How does a binder hold a surface that mixes acidic side chains, greasy patches and exposed backbone? Carboxylates are costly to bury without partners, hydrocarbon needs a close fit, and backbone demands well-aimed hydrogen bonds. The strands and loops of this site, on a lipocalin-like domain-containing protein from Persicobacter, present all three.

The target sequence: MNPDGIWNYMEDFGYGKSFGTVEIKSANGIISGIFQLREESEGEAPFEVELKARGKIEDNHLKLQATDYKITKGDPEMDYQLDSWDGQIINDQLIVGEAEDAQGVLGIFTFKREKA

The starting binder, a nanobody: QVQLVESGGGLVQAGGSLRLSCAASGSTFNIYAMGWYRQAPGKQRELVAVITSYGMIVYADSVEGRSTISSDNAKNTVYLQLSSLKPEDTAVYYCNALQRKTDEYREYKRYWGQGTQVTVSS

Folding the sequences together gives this model.
């Protein structure tokens, strides 16, 4: 399957959620992604973040590691913890898996194709 | 500690239906995901369906259109309605829950039920 394109992102990490879009591009077996996310957590102000990530597909899993972030709305001095993703490719419209940040916070996420 | 108790498994003819239930009890605050996995003899455990506290619902392709996951959050219970059952659906079905600690890094808890056998005869 070809993961390229724009995906809708949702994540539930227990005390909060994250949602937005991910644009995936692949070249030479390397996958890159740009996440545009809004994060809403109990007891905290919402913020928006852009994440850049790189990774690969291995054994029907999409594995991504965030390499950079930028707070696009909210406190620009926020210390955002970079994520890693391990998603099972269910089909060409759906990827489901677990995300983990550098603090070890675990979330359940989905990528769903934005439009057919 | 959280205990997961499955019910609703059994023997059913092909084309039949079953409703599986999983109730969580004990220290159930901050359970944010519950779902169902299954394992047939000699195979790896597979996702069947998962539902989260913010309403994300996922189905494996093999059960898409033949199953419905739902929850009763007041009872910390998740249900899996299986329909149009096929012999290849024969497996032990396990309830799974994820719980996040409120005040510590790098800690989540994953719980599994004991499993409930579903057997689909041809």
């Amino acid at each position: 399957m070809n993961p390229d394109g724009i995906w809708n992102y949702m994540e539930d990490f227990g005390y909060g959620k994250s949602f937005g879009t991910v644009e995936i591009k692949s070249a030479n077996g390397i996958i890159s992604g740009i996440f545009q996310l809004r994060e809403e957590s109990e007891g905290e102000a919402p913020f928006e973040v852009e994440l850049k990530a790189r990774g690969k597909i291995e054994d029907n899993h999409l594995k991504l590691q965030a390499t950079d972030y930028k707070i696009t709305k909210g406190d620009p001095e926020m210390d955002y913890q970079l994520d890693s993703w391990d998603g099972q490719i269910i089909n060409d419209q759906l990827i489901v898996g677990e995300a983990e940040d550098a603090q070890g916070v675990l979330g359940i996420f989905t990528f769903k194709r934005e439009k057919a | 500690q959280v205990q997961l108790v499955e019910s609703g498994g059994g023997l059913v003819q092909a084309g039949g239906s079953l409703r599986l239930s999983c109730a969580a009890s004990g220290s159930t605050f901050n359970i944010y995901a519950m779902g169902w996995y299954r394992q047939a003899p000699g195979k790896q455990r597979e996702l069947v369906a998962v539902i989260t506290s913010y309403g994300m619902i996922v189905y494996a392709d093999s059960v898409e259109g033949r199953s419905t996951i739902s929850s009763d959050n007041a009872k910390n219970t998740v249900y899996l309605q299986l329909s149009s059952l096929k012999p290849e659906d024969t497996a032990v079905y396990y309830c799974n829950a994820l719980q996040r600690k409120t005040d510590e890094y790098r800690e989540y808890k994953r719980y599994w039920g004991q499993g409930t056998q579903v057997t689909v005869s041809s």

Nothing here is measured in a laboratory: every structure and outcome is computed. Each trial changes the parent, the best design so far. Numbering runs sequentially along each chain, without an antibody scheme. Binder residues are spelled out (tyrosine 32), and target residues abbreviated (Phe13).

Which is predicted to bind more strongly, the parent or a variant with tyrosine 59 to methionine and tyrosine 105 to threonine? The first, in CDR2, grazes the target's Ile90 and Leu94; the second, in CDR3, has no stable contact. The variant is predicted to be stronger and becomes the parent. Methionine brushes Leu94, threonine stays free, and tyrosine 54 gains contact with Tyr15. These small shifts offer no clear explanation.

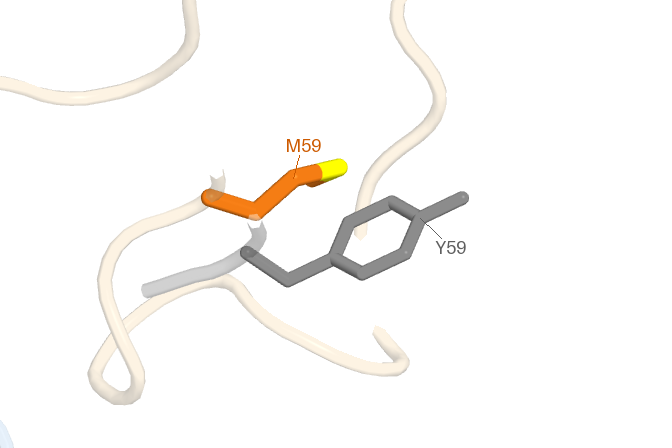
Tyrosine 59 to methionine, with the old side chain gray and the new orange; target residues, blue in other close-ups, are too distant to draw. Each close-up shows one of several predicted models, with close polar atoms joined by dashes; the discussion ignores those that don't recur across predictions.

How would tyrosine 32 to tryptophan, serine 53 to glycine and valine 58 to isoleucine change modelled engagement? The CDR1 tyrosine lies against the target's Phe13 and Gly14 and hydrogen-bonds to Leu106's backbone. Serine skims Asp12 and Gly14, while valine meets Val96 and Thr110. Predicted engagement weakens greatly. No reliable pose emerges, so crowding by the larger side chains is only a guess.

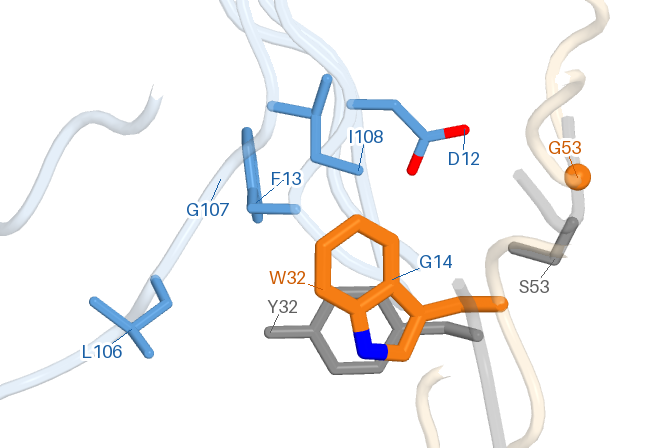
Tyrosine 32 to tryptophan and serine 53 to glycine, near Asp12, Phe13 and Leu106.

True or false: tyrosine 32 to phenylalanine, serine 53 to valine and tyrosine 54 to threonine are predicted to make a weaker binder? Beside the first two positions' contacts, tyrosine 54 in CDR2 covers the target's Asp12, Tyr15 and Gly16, its backbone bonding to Asp12. True, by prediction. Phenylalanine keeps the packing but lacks the hydroxyl to bond with Leu106. Valine makes no lasting contact, and threonine only hydrogen-bonds to Asp12. These losses probably outweigh new contacts in CDR3.

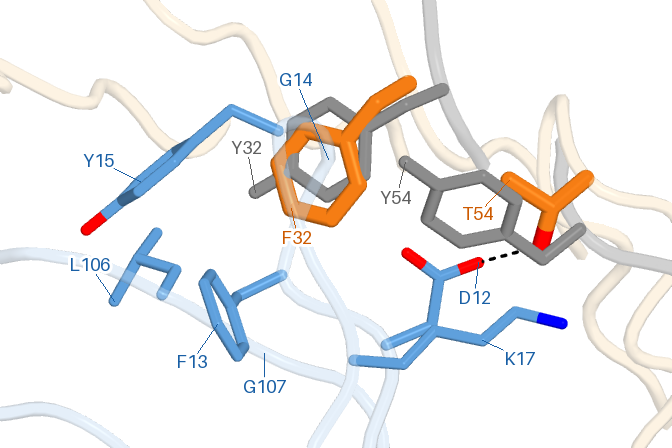
Tyrosine 32 to phenylalanine and tyrosine 54 to threonine, near Asp12, Tyr15 and Leu106.

True or false: arginine 100 to lysine, arginine 106 to asparagine and glutamate 107 to lysine are expected to favor binding? Both CDR3 arginines rest on the target's Tyr15, pairing with Glu42 and Glu44 respectively; the glutamate grazes Gln103 and Gly104. False; predicted binding suffers. Lysine 100 keeps its salt bridge and lysine 107 gains contacts, but asparagine abandons Tyr15 and Glu44, a plausible cost.

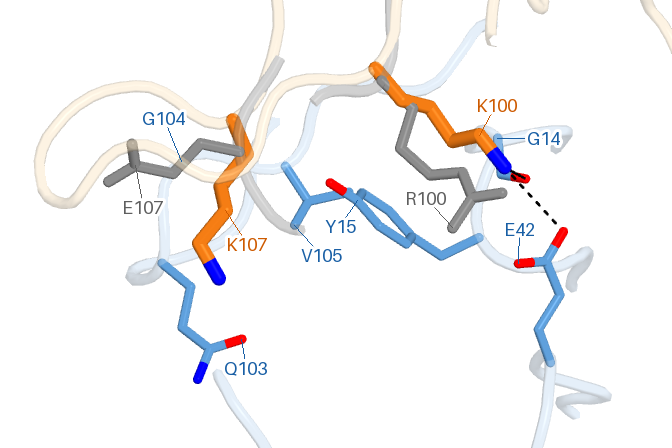
Arginine 100 and glutamate 107, each to lysine, near Tyr15, Glu42 and Gly104.

Could tyrosine 54 to lysine, arginine 106 to histidine and glutamate 107 to tryptophan cost some predicted grip? The first two share the target's Tyr15, and the third lies near Gln103. Yes, the modelled grip loosens sharply. Histidine keeps Tyr15, tryptophan meets Gln103, and lysine pairs with Glu42. That new salt bridge apparently cannot repay losing the Glu44 bridge and the backbone bond to Asp12.

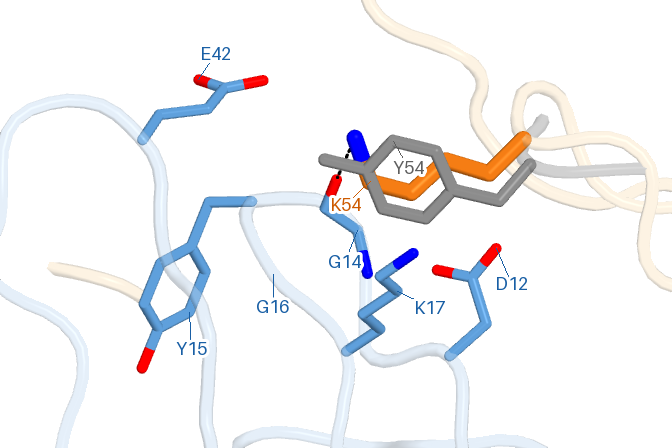
Tyrosine 54 to lysine, near Asp12, Tyr15 and Glu42.

Is a variant with tyrosine 32 to phenylalanine, methionine 56 to threonine and arginine 110 to tryptophan predicted to bind more tightly, and so worth synthesizing? Tyrosine bonds to the target's Leu106, methionine spans Met10, Glu11 and Ile108, and arginine pairs with Glu98. No, it is expected to bind worse. The binder docks differently, with phenylalanine on Glu98 and Leu106, threonine on Asp12, and tryptophan around Gln88 and Val96. Removing two polar anchors may permit the shift.

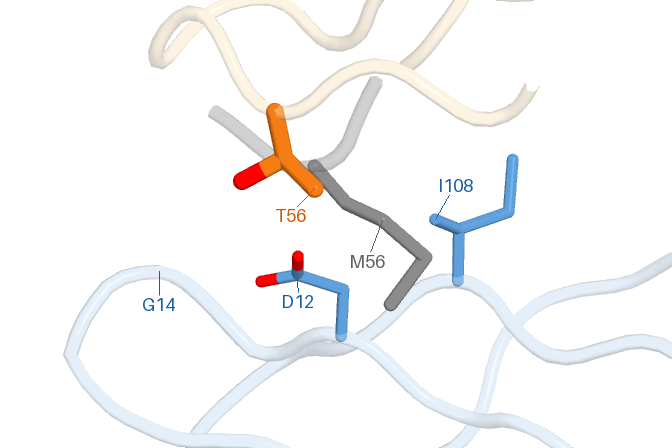
Methionine 56 to threonine, near Asp12, Gly14 and Ile108, with the parent laid onto the variant's pose.

How does a variant with alanine 33 to tyrosine, serine 53 to alanine and tyrosine 108 to tryptophan rank against the parent? Alanine brushes the target's Ile108, serine skims Asp12 and Gly14, and tyrosine rests on Gly104 and Leu106. The parent is predicted to bind far more strongly. The variant has no dependable pose; its larger rings may lack room.

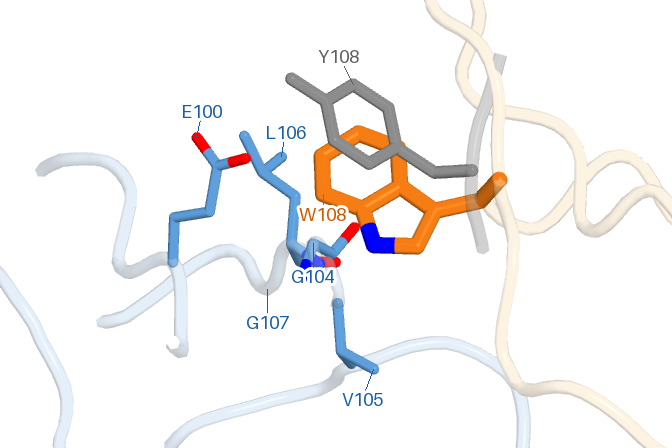
Tyrosine 108 to tryptophan, near Gly104, Val105 and Leu106, with the variant laid onto the parent's pose.

What would tyrosine 32 to isoleucine, alanine 33 to lysine and tyrosine 54 to arginine do to predicted engagement? The tyrosines cover the target from Asp12 to Gly16, and alanine sits near Ile108. Computed engagement falls steeply. The pose is uncertain, but losing both rings and putting a charge beside hydrocarbon could each hurt.

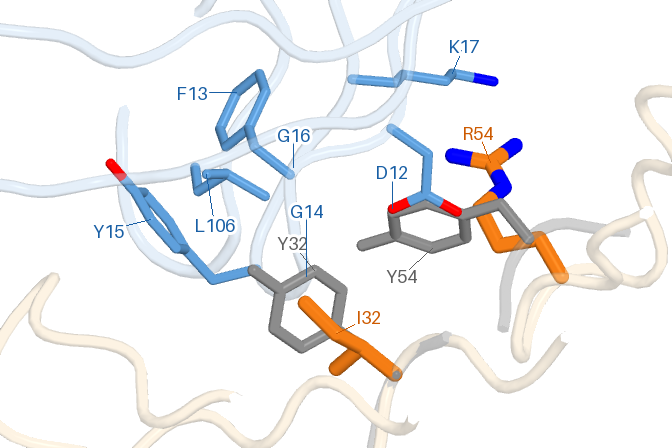
Tyrosine 54 to arginine and tyrosine 32 to isoleucine, near Asp12 through Lys17, with the variant laid onto the parent's pose.

True or false: arginine 100 to leucine, aspartate 103 to tyrosine and tyrosine 108 to serine are expected to weaken the binder? Arginine meets the target's Tyr15 and Glu42, aspartate has no stable partner, and tyrosine lies on Gly104 and Leu106. False; predicted binding strengthens, and this becomes the parent. Leucine covers Gly14 and Tyr15, while the new tyrosine meets Tyr15 and hydrogen-bonds to Glu42's backbone. Serine fits against Val105 and Leu106, bonding backbone to backbone with Gly104 and also to Leu106's backbone. A small residue may let the chains approach, and shedding an acid may suit the acidic loop, though no replacement is isolated.

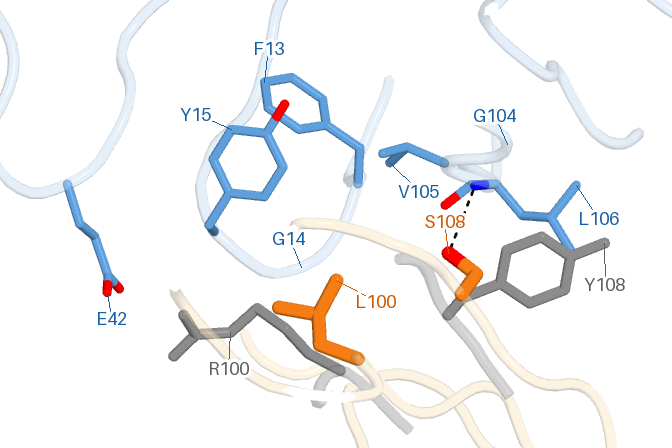
Tyrosine 108 to serine and arginine 100 to leucine, near Tyr15, Gly104 and Leu106.

True or false: serine 53 to alanine and leucine 98 to tyrosine are predicted to favor binding? Serine skims the target's Asp12 and Gly14; leucine, in CDR3, nestles against Leu106 and Ile108. False; modelled binding is much poorer. Alanine only grazes Asp12. Tyrosine hydrogen-bonds to Glu98 but leaves Leu106, and valine 50 and threonine 52 lose Ile108. The ring may disturb this hydrophobic cluster.

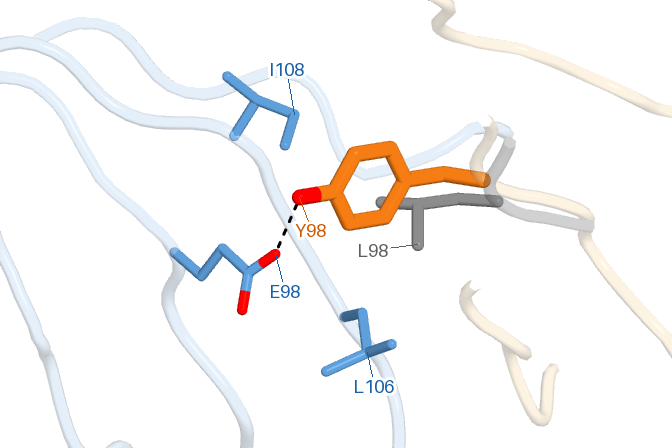
Leucine 98 to tyrosine, near the target's Glu98, Leu106 and Ile108.

Could tyrosine 32 to isoleucine, tyrosine 54 to methionine and asparagine 96 to glycine loosen the modelled grip? The tyrosines hydrogen-bond to the target's Leu106 and, in this parent, Glu42 respectively; asparagine grazes Glu98. Yes, the predicted grip is far looser. Isoleucine and methionine retain much of the packing, but those bonds vanish, and glycine has no stable contact. Hydrophobic bulk alone seems a poor substitute for tyrosine here.

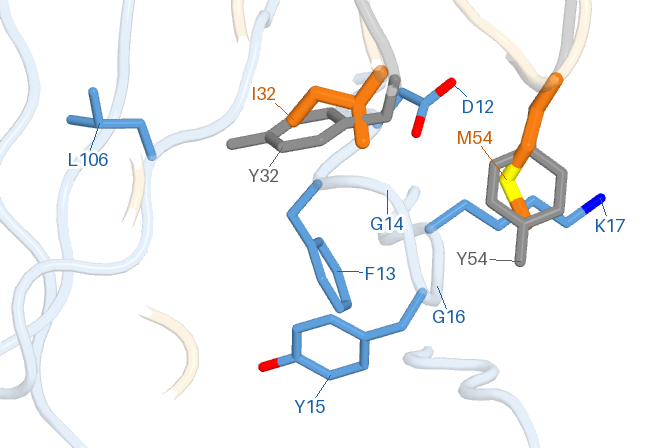
Tyrosine 54 to methionine and tyrosine 32 to isoleucine, near Asp12 through Lys17 and Leu106.

Going by predicted affinity, is it worth making a variant with valine 50 to leucine, leucine 100 to tyrosine and arginine 110 to aspartate? Valine touches the target's Ile108, leucine covers Gly14 and Tyr15, and arginine pairs with Glu98. No, expected binding is much worse. The pose changes, putting tyrosine on Leu106 and leaving the other two without stable contacts. Repulsion between aspartate and Glu98 may contribute.

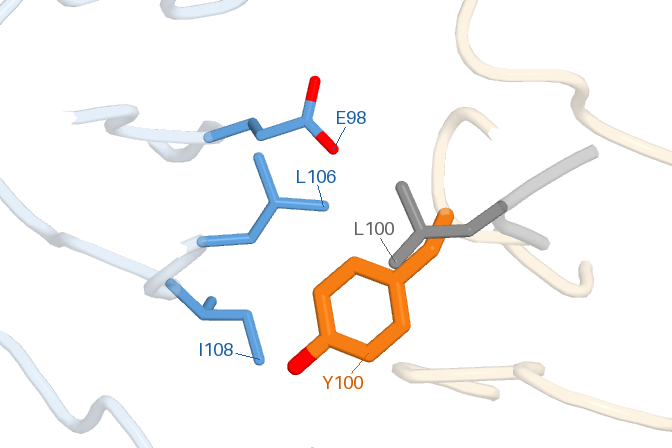
Leucine 100 to tyrosine, near Glu98, Leu106 and Ile108, with the parent laid onto the variant's pose.

Which is expected to be stronger, the parent or a variant with lysine 101 to arginine, threonine 105 to isoleucine and arginine 110 to lysine? Of these CDR3 residues, only arginine 110 holds the target, through Glu98. The variant is predicted to be stronger and becomes the parent. Lysine preserves the salt bridge and the other two remain free, so the contacts leave the gain unexplained.

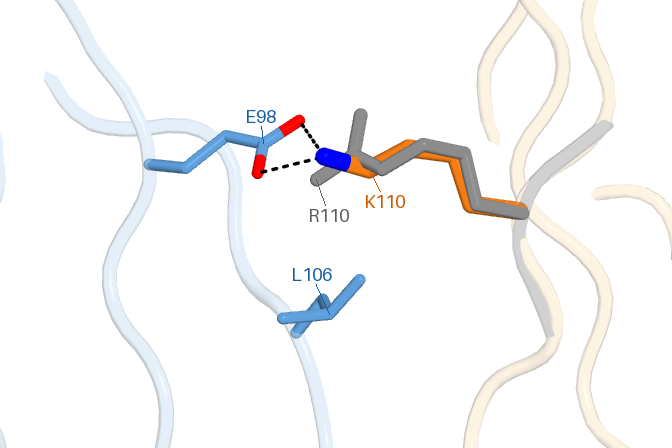
Arginine 110 to lysine, near Glu98 and Leu106.

How would valine 50 to isoleucine, tyrosine 103 to asparagine and serine 108 to phenylalanine affect computed engagement? Valine meets the target's Ile108, tyrosine bonds to Glu42, and serine to the backbone of Gly104 and Leu106. Modelled engagement weakens greatly. Isoleucine keeps Ile108, but asparagine loses Glu42. Phenylalanine lies on Tyr15, Val105 and Leu106 without serine's bonds, suggesting that extra surface cannot replace them.

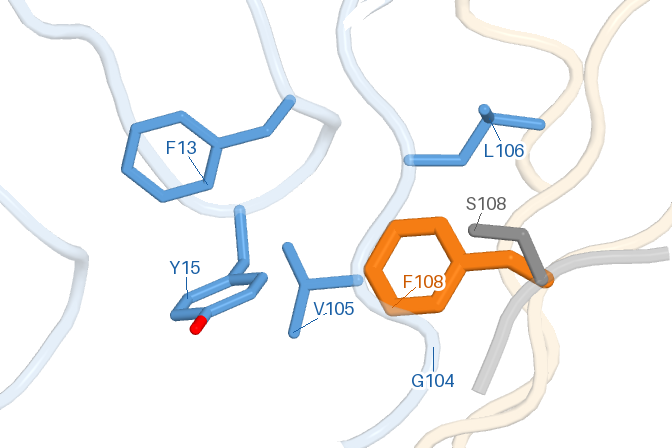
Serine 108 to phenylalanine, near Tyr15, Gly104 and Leu106.

True or false: threonine 52 to lysine and serine 53 to asparagine are expected to make a weaker binder? Threonine, in CDR2, hydrogen-bonds to the target's Asp12 and touches Ile108; serine skims Asp12 and Gly14. True, and the predicted loss is large. Lysine forms a salt bridge with Asp12 but leaves Ile108, and asparagine has no lasting contact. Tyrosine 54 loses its backbone bond and much of its packing, so longer side chains may displace the loop.

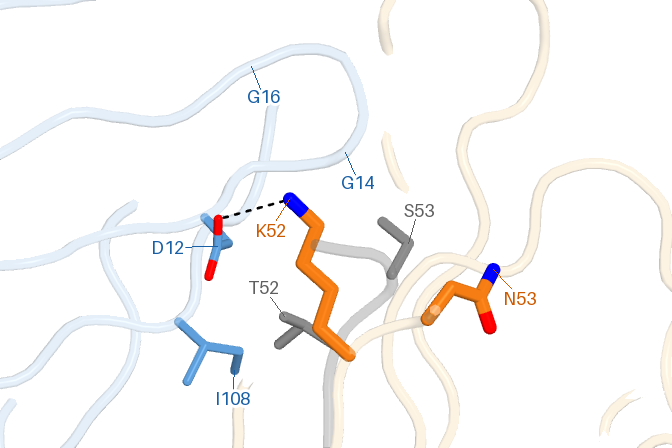
Threonine 52 to lysine and serine 53 to asparagine, near Asp12 and Ile108.

True or false: threonine 52 to tyrosine and serine 108 to leucine favor modelled binding? These small residues hydrogen-bond to the target's Asp12 and to its Gly104 and Leu106 backbone, respectively. False; predicted binding drops sharply. No trustworthy pose results, perhaps because both sites are too tight for the added bulk.

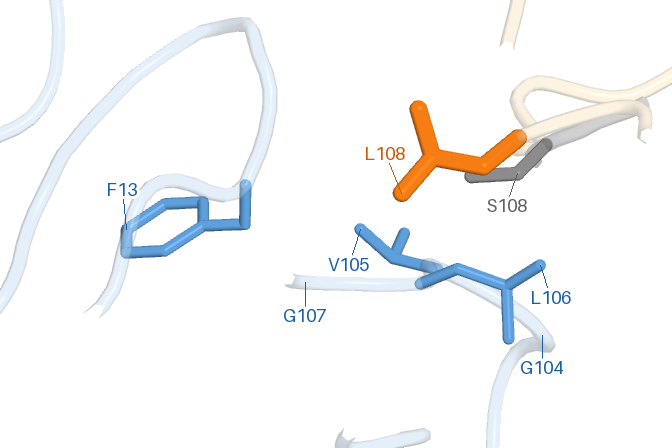
Serine 108 to leucine, near Gly104, Val105 and Leu106, with the variant laid onto the parent's pose.

Could valine 50 to isoleucine, leucine 98 to phenylalanine and arginine 106 to glycine cost some predicted grip? The first two share the target's Ile108, leucine also meets Leu106, and arginine holds Tyr15 and Glu44. Yes, the computed grip slackens greatly. Isoleucine and phenylalanine keep the old contacts, and glycine gains a backbone bond with Val105. Losing arginine's packing and charge is a likely cost, though crowding at Ile108 is also possible.

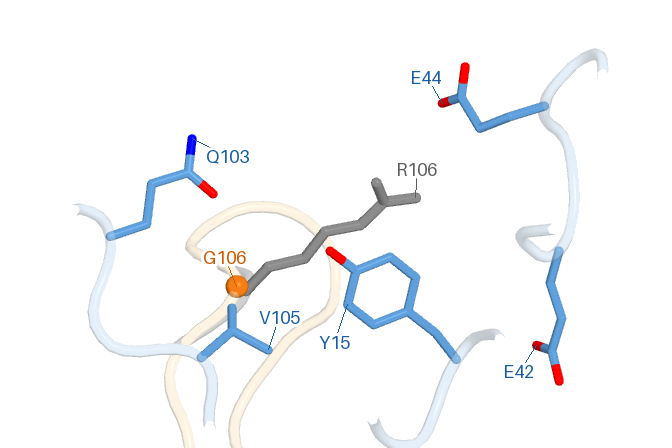
Arginine 106 to glycine, near Tyr15, Glu44 and Val105.

Is a variant with tyrosine 32 to arginine, valine 58 to tryptophan and leucine 100 to isoleucine worth making, judged by its predicted binding? Tyrosine and leucine flank the target's Gly14, and valine rests on Val96 and Thr110. No, it is expected to bind far worse. Without a credible pose, the cause stays open.

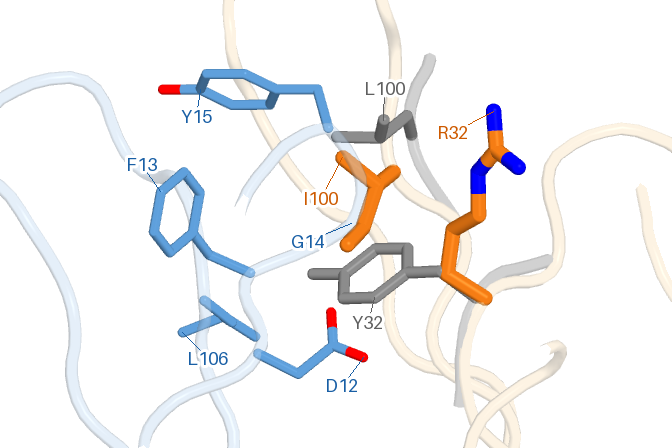
Tyrosine 32 to arginine and leucine 100 to isoleucine, near Phe13 through Tyr15, with the variant laid onto the parent's pose.

How do tyrosine 32 to methionine, tyrosine 54 to glycine and tyrosine 103 to phenylalanine rank against the parent? The first hydrogen-bonds to the target's Leu106, and the others to Glu42. The parent is predicted to bind more strongly. Methionine and phenylalanine still pack, while glycine keeps only its backbone bond to Asp12. The missing hydroxyls and lost ring at position 54 probably matter.

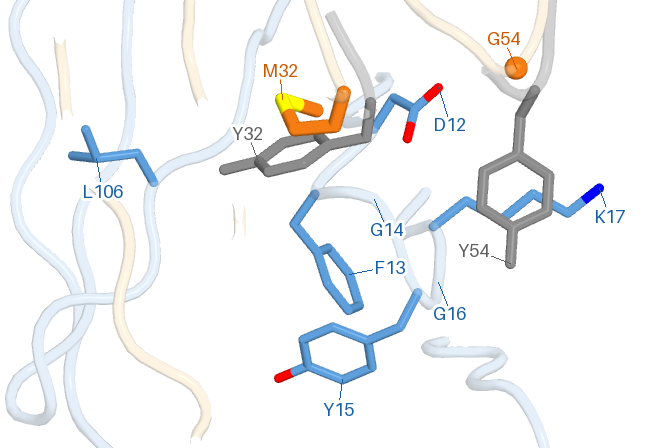
Tyrosine 54 to glycine and tyrosine 32 to methionine, near Asp12 through Lys17 and Leu106.

The best design therefore comes from trial 13. It carries methionine 59, leucine 100, arginine 101, tyrosine 103, isoleucine 105, serine 108 and lysine 110, and is predicted to bind far better than the start, with a confidently modelled interface.

Its sequence: QVQLVESGGGLVQAGGSLRLSCAASGSTFNIYAMGWYRQAPGKQRELVAVITSYGMIVMADSVEGRSTISSDNAKNTVYLQLSSLKPEDTAVYYCNALQLRTYEIRESKKYWGQGTQVTVSS

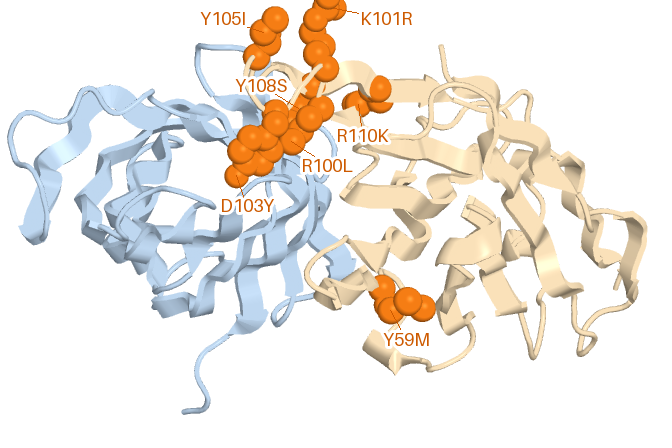
The final complex, target pale blue and binder pale orange, with side chains that differ from the start as orange spheres.

What does this target want? With replacements always tested in groups, single positions remain inferences. The predictions favor tyrosines at binder positions 32, 54 and 103, combining packing with hydrogen bonds to the target's Leu106 backbone and Glu42. They favor small hydroxyl residues in close quarters: threonine 52 and serine 53 by Asp12, and serine 108 along Gly104 to Leu106. Valines 50 and 58, methionine 56 and leucine 98 cover the strands around Val96 and Ile108, while leucine 100 covers Gly14 and Tyr15. Positive charge suits positions 106 and 110, facing Glu44 and Glu98.

The predictions disfavor enlarging the small or aliphatic contact residues, stripping those tyrosine hydroxyls, removing either positive charge, and buying a new salt bridge at the expense of backbone hydrogen bonds.